# A nanobody against TusB: reading the interface

Target, the sulfurtransferase complex subunit TusB from an unclassified Nitrospinota bacterium: MKILHILRDPNNKYAIEAITSHGIDNETELILMHDAVYLKISCAGVKTFACKNDVDTRGIKSAWETIDYDDIIKKVFESDLVTCW

Starting nanobody (VHH): QVQLVESGGGLVQAGGSLRLSCAASGRTSSIFLMAWFRQAPGKEREFVAAVFWDGSTYYADSVKGRFTISRDNAKNTVFLQMNSLKPEDTAVYYCAAVASDYLLSRGRNSKYWGQGTQVTVSS

Predicted starting complex, target first:
Amino acid sequence: MKILHILRDPNNKYAIEAITSHGIDNETELILMHDAVYLKISCAGVKTFACKNDVDTRGIKSAWETIDYDDIIKKVFESDLVTCW
Amino acid sequence: QVQLVESGGGLVQAGGSLRLSCAASGRTSSIFLMAWFRQAPGKEREFVAAVFWDGSTYYADSVKGRFTISRDNAKNTVFLQMNSLKPEDTAVYYCAAVASDYLLSRGRNSKYWGQGTQVTVSS
């Protein structure tokens, strides 16, 4: 089962815990968008990306591989479950 | 549970404009993303533009600045305004939607596709 999480609020600790638990038994990916691109905490077993536009507009150096909107939308449509936090 | 119907396609000369519409009906309250894709003959379907439930819009680099996606909140309809059309924009355009449907389909999202509308740009 392919699971994609989109996180836009870096302070949503419930989401971070839920995302980490899904990484155990599934192919789980995380996309950080908006202010969540500041997040530096790794979710074990979860491949994490940051939205390139949100990283660039904030002028930060991403701790994560950046992806553009084309890739983000492709991942949404290729995933079995998408959860937006 | 959701039906998508595209309209507005047709034949137009290069440099012209077209406006595509996609009307969503059925259980539309759980839709969180609507998008346009296109597929030219012999090519893979490619992303064009998307609008999220919060109104955020996103575009493929190939159409940025020429195409505008918009949404009519009252009607669950999305539009694609296509300006400065090129022969390379010739394709079948598909509307798509992603929904957190009833029961999340046992922990899954539902993905819906329209039947497509042909856009042909002549030189």

## The site

The site combines a helical face of the target, carrying Y69, D70, I73 and F77, with its C-terminal strand, L81 to W85, and the nearby loop residues R8, M33 and H34. In the starting design, the binder's L33, F37, A96, V98, K111 and W113 surround target F77, while its F47, A50 and F52 cover target I73. CDR2 also reaches target R8, M33 and Y69, and CDR3 meets the strand.

Numbering is sequential along each chain and follows no antibody scheme. Every structure and effect described here comes from computational prediction, and none is measured. Each variant is built on, and compared with, the best design so far, called the template.

## The strand edge and the CDR2 face

The A50->M + N109->I change seems to hurt predicted binding. In the template, the binder's small A50 sits against target I73, and N109 in CDR3 hydrogen-bonds to the backbone at target D80 and V82. The variant cannot be placed reliably on the target. Methionine may crowd the helix, and isoleucine has no side-chain hydrogen bond to offer, but either substitution could be responsible.

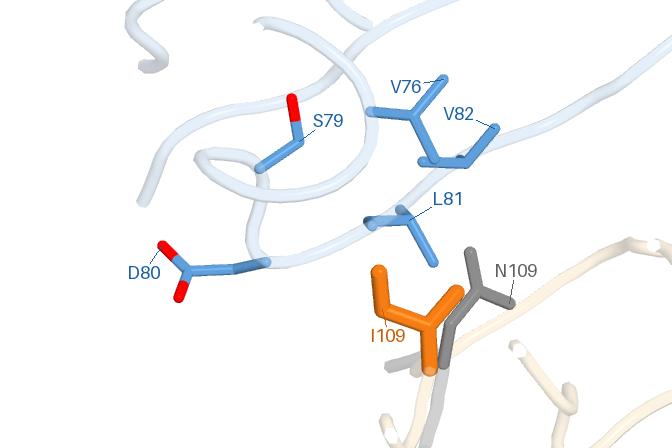
N109->I near target D80, L81 and V82, with the old side chain gray, the new one orange and target residues blue. In every panel, a dashed line is a polar contact in that particular model; some don't hold up in repeat predictions, and the text doesn't count them.

Put simply, S56->D + Y58->D + D101->L is predicted to make this binder stick to the target much more tightly. In CDR2, S56 only grazes target H34, whereas D56 hydrogen-bonds to target N53 and Y69 and rests against Y69. Position 58 trades a tyrosine lying on target M33 and Y69 for an aspartate against Y69, D70 and I73, despite the like charge of D70. In CDR3, L101 brushes the strand, where D101 has no lasting contact.

The pose shifts, bringing binder F32 onto target I6, R8 and M33 and costing binder N109 a hydrogen bond to target V82. Shortening residue 58 may let CDR2 settle closer to the helix, though the gain belongs to the three substitutions together. This variant becomes the template.

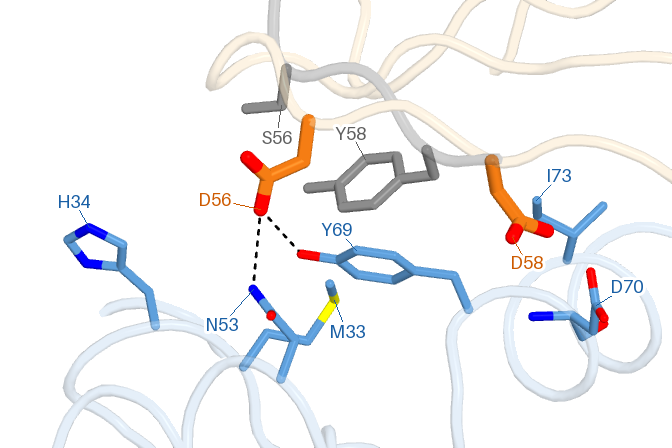
Y58->D and S56->D among target M33, H34, N53, Y69, D70 and I73.

F32->L + D58->N + Y102->V is strongly unfavorable for predicted binding. In CDR1, L32 keeps the phenylalanine's contacts with target I6, M33 and C84 but misses R8. Binder N58 hydrogen-bonds to target D70 and stays on I73, but leaves Y69. In CDR3, V102 hardly reaches target W85, which the tyrosine lies against. Relieving a charge clash looks attractive, yet here it does not rescue a variant that may suffer from thinner packing.

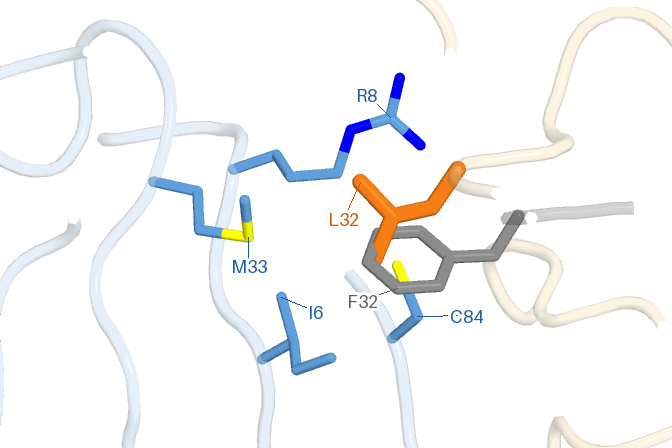
F32->L beside target I6, R8, M33 and C84.

## CDR3 along the C-terminal strand

When D56->L + L101->F + Y102->F is introduced into the template, predicted binding holds steady. Binder L56 still lies on target Y69 but gives up the hydrogen bonds to it and to N53. Binder F101 engages the strand more than the leucine does, contacting target L81 and pairing backbones with V82, while F102 loses target W85. Binder F32 also moves from target R8 and M33 toward V82. Gains and losses may cancel, or these contacts may matter little. The template stays.

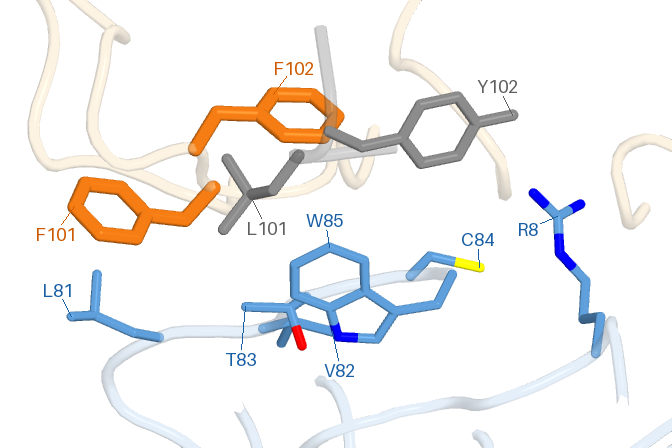
L101->F and Y102->F with target R8 and the strand from L81 to W85.

The A99->K + S110->H change appears to weaken modelled binding. Binder position 99 is marginal either way, skimming target C84 as alanine and V82 as lysine. Binder S110 hydrogen-bonds to the backbone of target V82, whereas H110 bonds to that of D80 and leans on D80, L81 and V82. Binder F32 again leaves target R8 and M33, but it also does so in the preceding neutral variant, so the contacts give no clear cause.

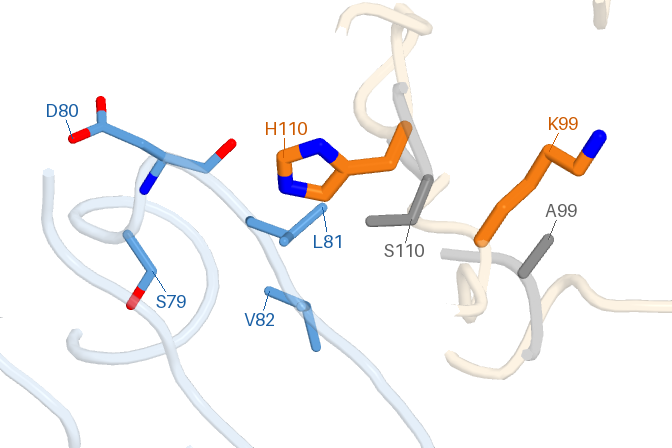
S110->H and A99->K near target S79, D80, L81 and V82.

## The helix and its neighboring loops

In short, D54->E + D58->Y + L101->D is expected to make the binder hold the target far less tightly. Binder D54 lies near the target's own D54, a like charge, and the longer E54 forms a salt bridge with target R8. However, the restored Y58 keeps only target Y69, losing D70 and I73, and binder D101 remains at the fringe of the strand. The salt bridge evidently cannot make up for the two reversions.

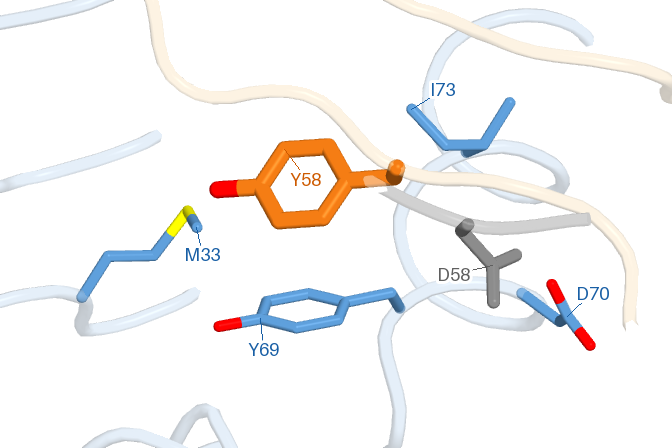
D58->Y next to target M33, Y69, D70 and I73.

F32->Y + D58->Y is computed to be highly unfavorable for binding. Binder Y32 contacts target V82 and C84 but no longer I6, R8 or M33. Binder Y58 lies on target M33 and Y69 and hydrogen-bonds to H34, leaving D70 and I73. The pose shifts, and binder F52 loses its packing on target Y69 while binder D56 loses its hydrogen bond to it. Both variants that restore Y58 fare badly, suggesting that its ring disturbs the seating of CDR2, although neither tests it alone.

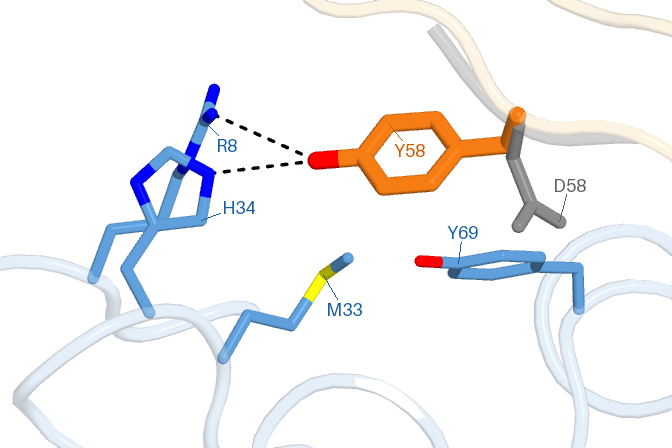
D58->Y with target R8, M33, H34 and Y69, the old binder laid onto the new pose.

With A50->W + V98->I + S110->W in the template, predicted binding falls sharply. The original binder residues all sit close to the target: A50 on I73, V98 on V76 and F77, and S110 bonded to the V82 backbone. Each replacement is larger, and no dependable pose emerges. Overcrowding is a plausible reason, particularly at position 50, where methionine also accompanies a loss of the pose.

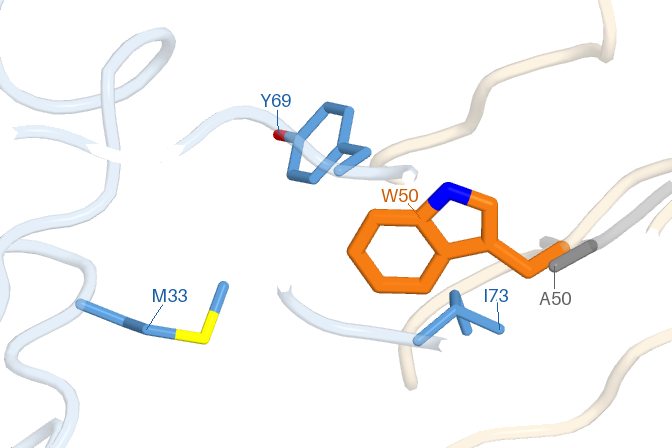
A50->W beside target M33, Y69 and I73.

The L33->I + T57->V + V98->T change seems to hurt a great deal in the prediction. Binder residue 33 moves from target F77 to V76, while position 57 only grazes target Y69 before and after. Binder T98 keeps the valine's contacts with target V76 and F77 but puts a hydroxyl against these nonpolar side chains. Binder K111 also loses its hydrogen bond to the target V76 backbone. The likeliest reading is that this hydrophobic patch is sensitive to both shape and polarity.

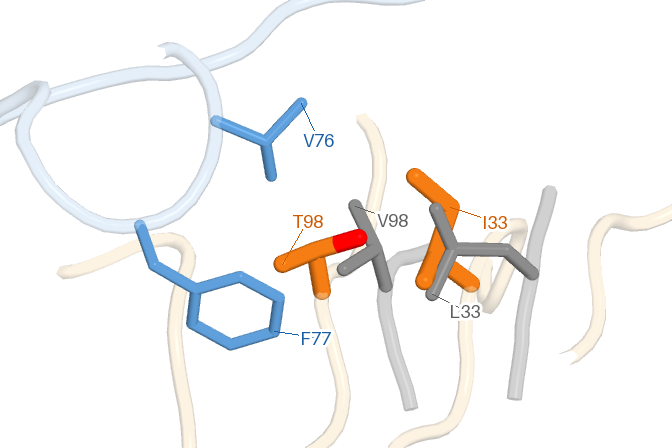
V98->T and L33->I against target V76 and F77.

Put simply, D54->E + S105->D is predicted to leave the binder sticking about as tightly as before. Binder E54 exchanges the unfavorable neighborhood of target D54 for a salt bridge with R8 and a hydrogen bond to H34. Position 105 in CDR3 has no persistent contact in either form. Meanwhile, binder F32 loses target R8 and M33, and binder L33 loses target F77, which may offset the better charge pairing. The template is unchanged.

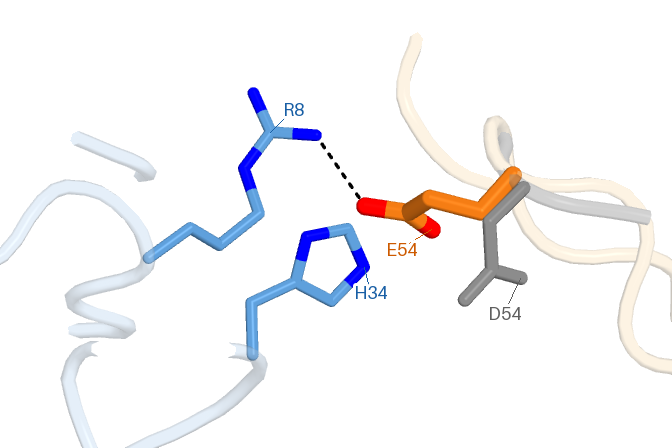
D54->E with target R8 and H34.

F52->M + Y59->F + Y102->E is unfavorable for modelled binding. The binder's F52 ring spans target M33, Y69 and I73, and methionine retains only Y69. Binder position 59 just skims target D70 with or without its hydroxyl, and binder E102 gives up target W85. A flexible chain may fill the space between loop and helix less well than a flat ring, although the three effects are not separated.

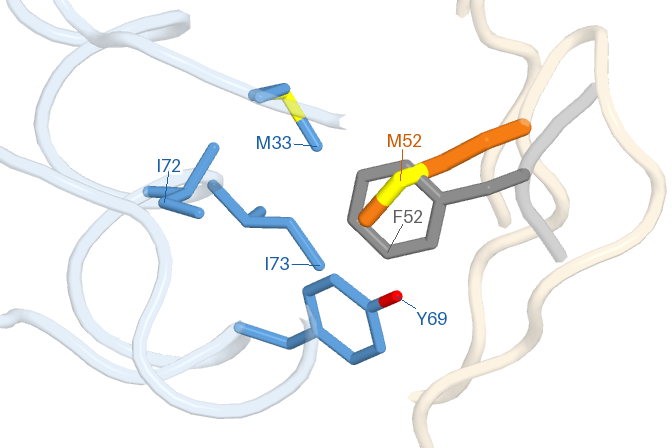
F52->M among target M33, Y69, I72 and I73.

## CDR3 backbone pairing and the aromatic contacts

When Y102->E + S110->R is introduced into the template, predicted binding improves. Neither new side chain makes a lasting contact, so binder position 102 loses target W85 and position 110 loses its hydrogen bond to target V82. The gains appear between them in the loop: binder G107 and N109 pair backbones with target C84 and V82, respectively, and binder R108 rests on target L81.

The substitutions may act indirectly, letting CDR3 lie along the strand edge. E102 is evidently tolerated here, which casts more suspicion on M52 in the preceding variant. Both substitutions are carried forward in the new template.

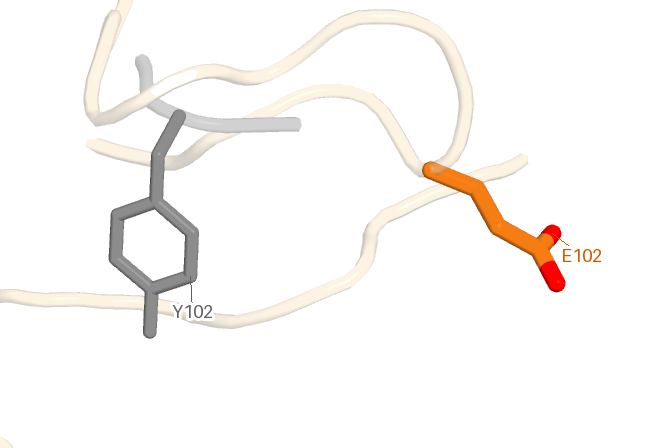
Y102->E, with the old binder laid onto the new pose and no target residue close enough to be drawn.

The F32->G + L33->Y change looks very damaging to predicted binding. Glycine removes the binder ring that covers target I6, R8, M33 and C84, and tyrosine adds bulk where binder L33 meets target F77. The variant has no trustworthy pose. A cavity on one side of CDR1 and crowding on the other could each explain that.

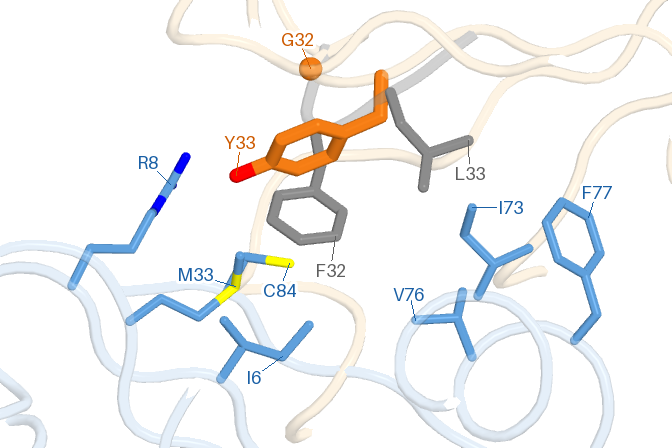
F32->G and L33->Y near target I6, R8, M33, F77 and C84, the variant laid onto the earlier design's pose.

In plain terms, D58->A + Y59->F is expected to loosen the binder's grip greatly. In this template, binder D58 contacts target Y69 and I73 and hydrogen-bonds to the D70 backbone. Alanine keeps only Y69, and binder position 59 stays peripheral. The pose shifts, taking binder F32 off target I6, R8 and M33. Smallness alone therefore seems insufficient at position 58, where the aspartate's shape and hydrogen bonding may both count, though F59 could contribute to the loss.

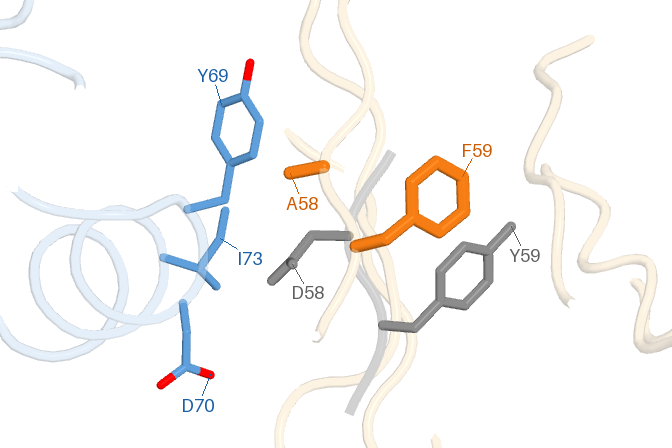
D58->A and Y59->F beside target Y69, D70 and I73.

D58->V + V98->Y is predicted to be very unfavorable for binding. Valine removes the polar group of binder D58 next to target D70, and tyrosine puts a large ring where binder V98 fits against target V76 and F77. The model finds no convincing placement for this variant. Two contacts with the helix change at once, so neither can be singled out.

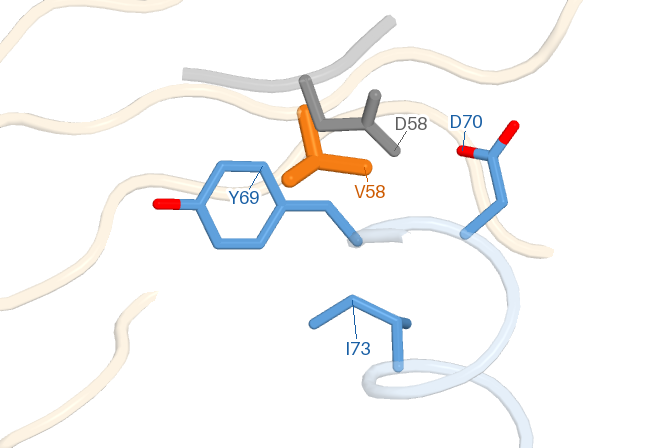
D58->V near target Y69, D70 and I73.

Once D56->Y + T57->M + G107->M enters the template, computed binding declines. Binder Y56 lies on target Y69 without the aspartate's hydrogen bonds, and M57 loses a faint contact with the same residue. Binder M107 reaches target W85 and makes a backbone hydrogen bond to T83, replacing the glycine's pairing with C84. Binder R108 leaves target L81, and binder D58 loses its bond to target D70. Since leucine at 56 is tolerated in an earlier variant, altered strand pairing may be part of the cost.

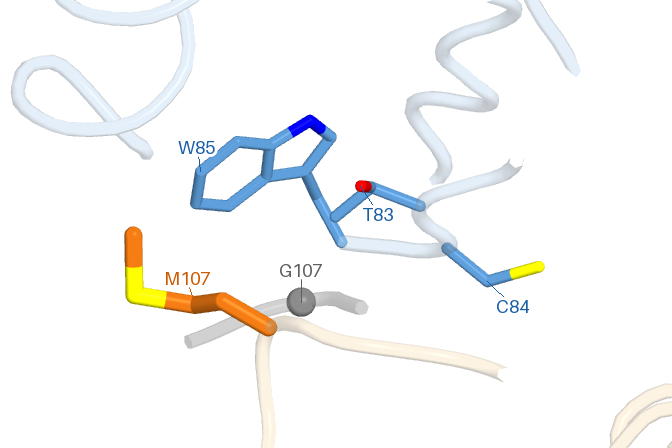
G107->M along target T83, C84 and W85.

The A50->G + F52->E + G107->E change seems to do severe harm to predicted binding. Binder A50 only just reaches target I73 in this template, but F52 covers target M33, Y69 and I73, and binder G107 pairs with target C84. No reliable pose remains. Placing a carboxylate in the largely nonpolar space left by F52 is a likely problem, and replacing the flexible G107 may add to it.

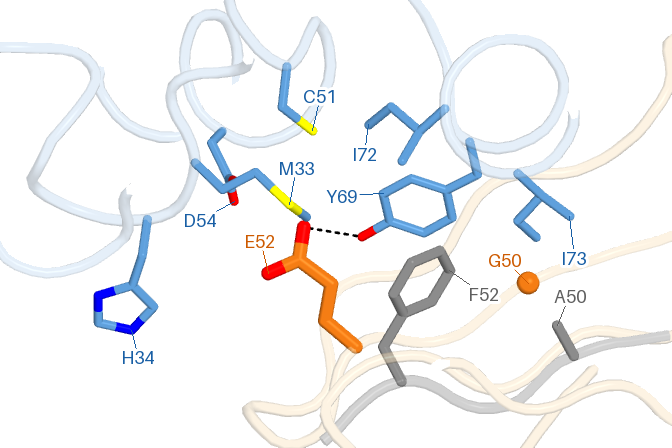
F52->E and A50->G with target M33, H34, D54, Y69, I72 and I73.

Put simply, F32->D + F52->Y + D58->A is predicted to make this binder stick far less tightly. Binder position 32 swaps its ring on target I6, R8, M33 and C84 for a short acid. Position 52 gains a hydroxyl beside target M33, Y69 and I73, and position 58 loses the carboxylate next to target D70. The complex cannot be modelled with confidence. With the other two substitutions so drastic, this says little about Y52 itself.

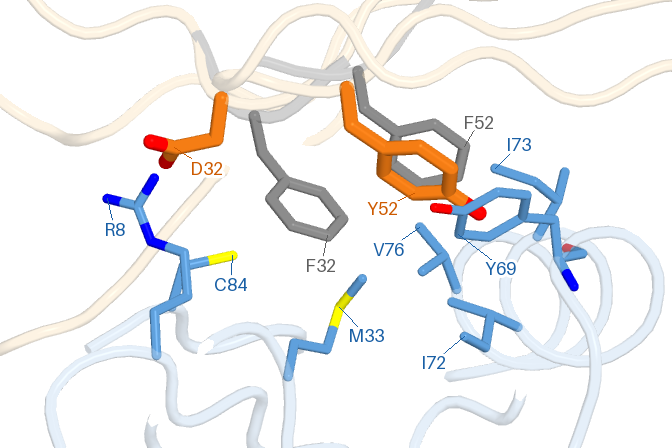
F52->Y and F32->D among target R8, M33, Y69, I73 and C84.

## What the target wants

The best design overall carries S56->D + Y58->D + D101->L + Y102->E + S110->R. Its predicted binding is far better than that of the starting nanobody, and its interface is modelled with confidence.

Its sequence: QVQLVESGGGLVQAGGSLRLSCAASGRTSSIFLMAWFRQAPGKEREFVAAVFWDGDTDYADSVKGRFTISRDNAKNTVFLQMNSLKPEDTAVYYCAAVASLELLSRGRNRKYWGQGTQVTVSS

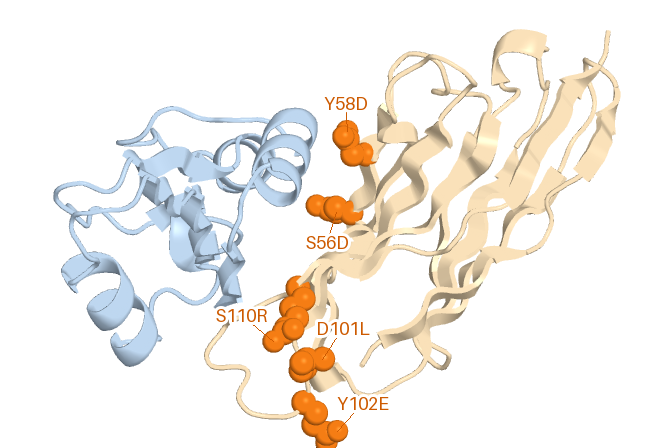
The whole final complex, with the target pale blue, the binder pale orange and side chains that differ from the start as orange spheres.

Every variant combines substitutions, so preferences at single positions remain inferences. The predictions favor nonpolar cover for the target's helix, with binder L33, F37, A96, V98 and W113 around target F77, and binder F47 and F52 on target I73. Phenylalanine is favored at binder 52, which also spans target M33 and Y69, and at binder 32, over target I6, R8, M33 and C84.

Beside target Y69 and D70, they favor aspartate at binder 58 despite the neighboring negative charge. Variants replacing it with tyrosine, asparagine, alanine or valine all fare much worse. Binder D56 adds hydrogen bonds to target N53 and Y69, but seems more replaceable.

Along the target's strand, they favor backbone pairing from binder G107 and N109 to target C84 and V82. Binder positions 102 and 110 can carry charged side chains that make no steady contact.

The predictions argue against bulk at binder 50, bulk or polarity at 98, reshaping L33, and removing the rings at 32 or 52. They also give no reason to chase a salt bridge to target R8 at the expense of packing on the helix.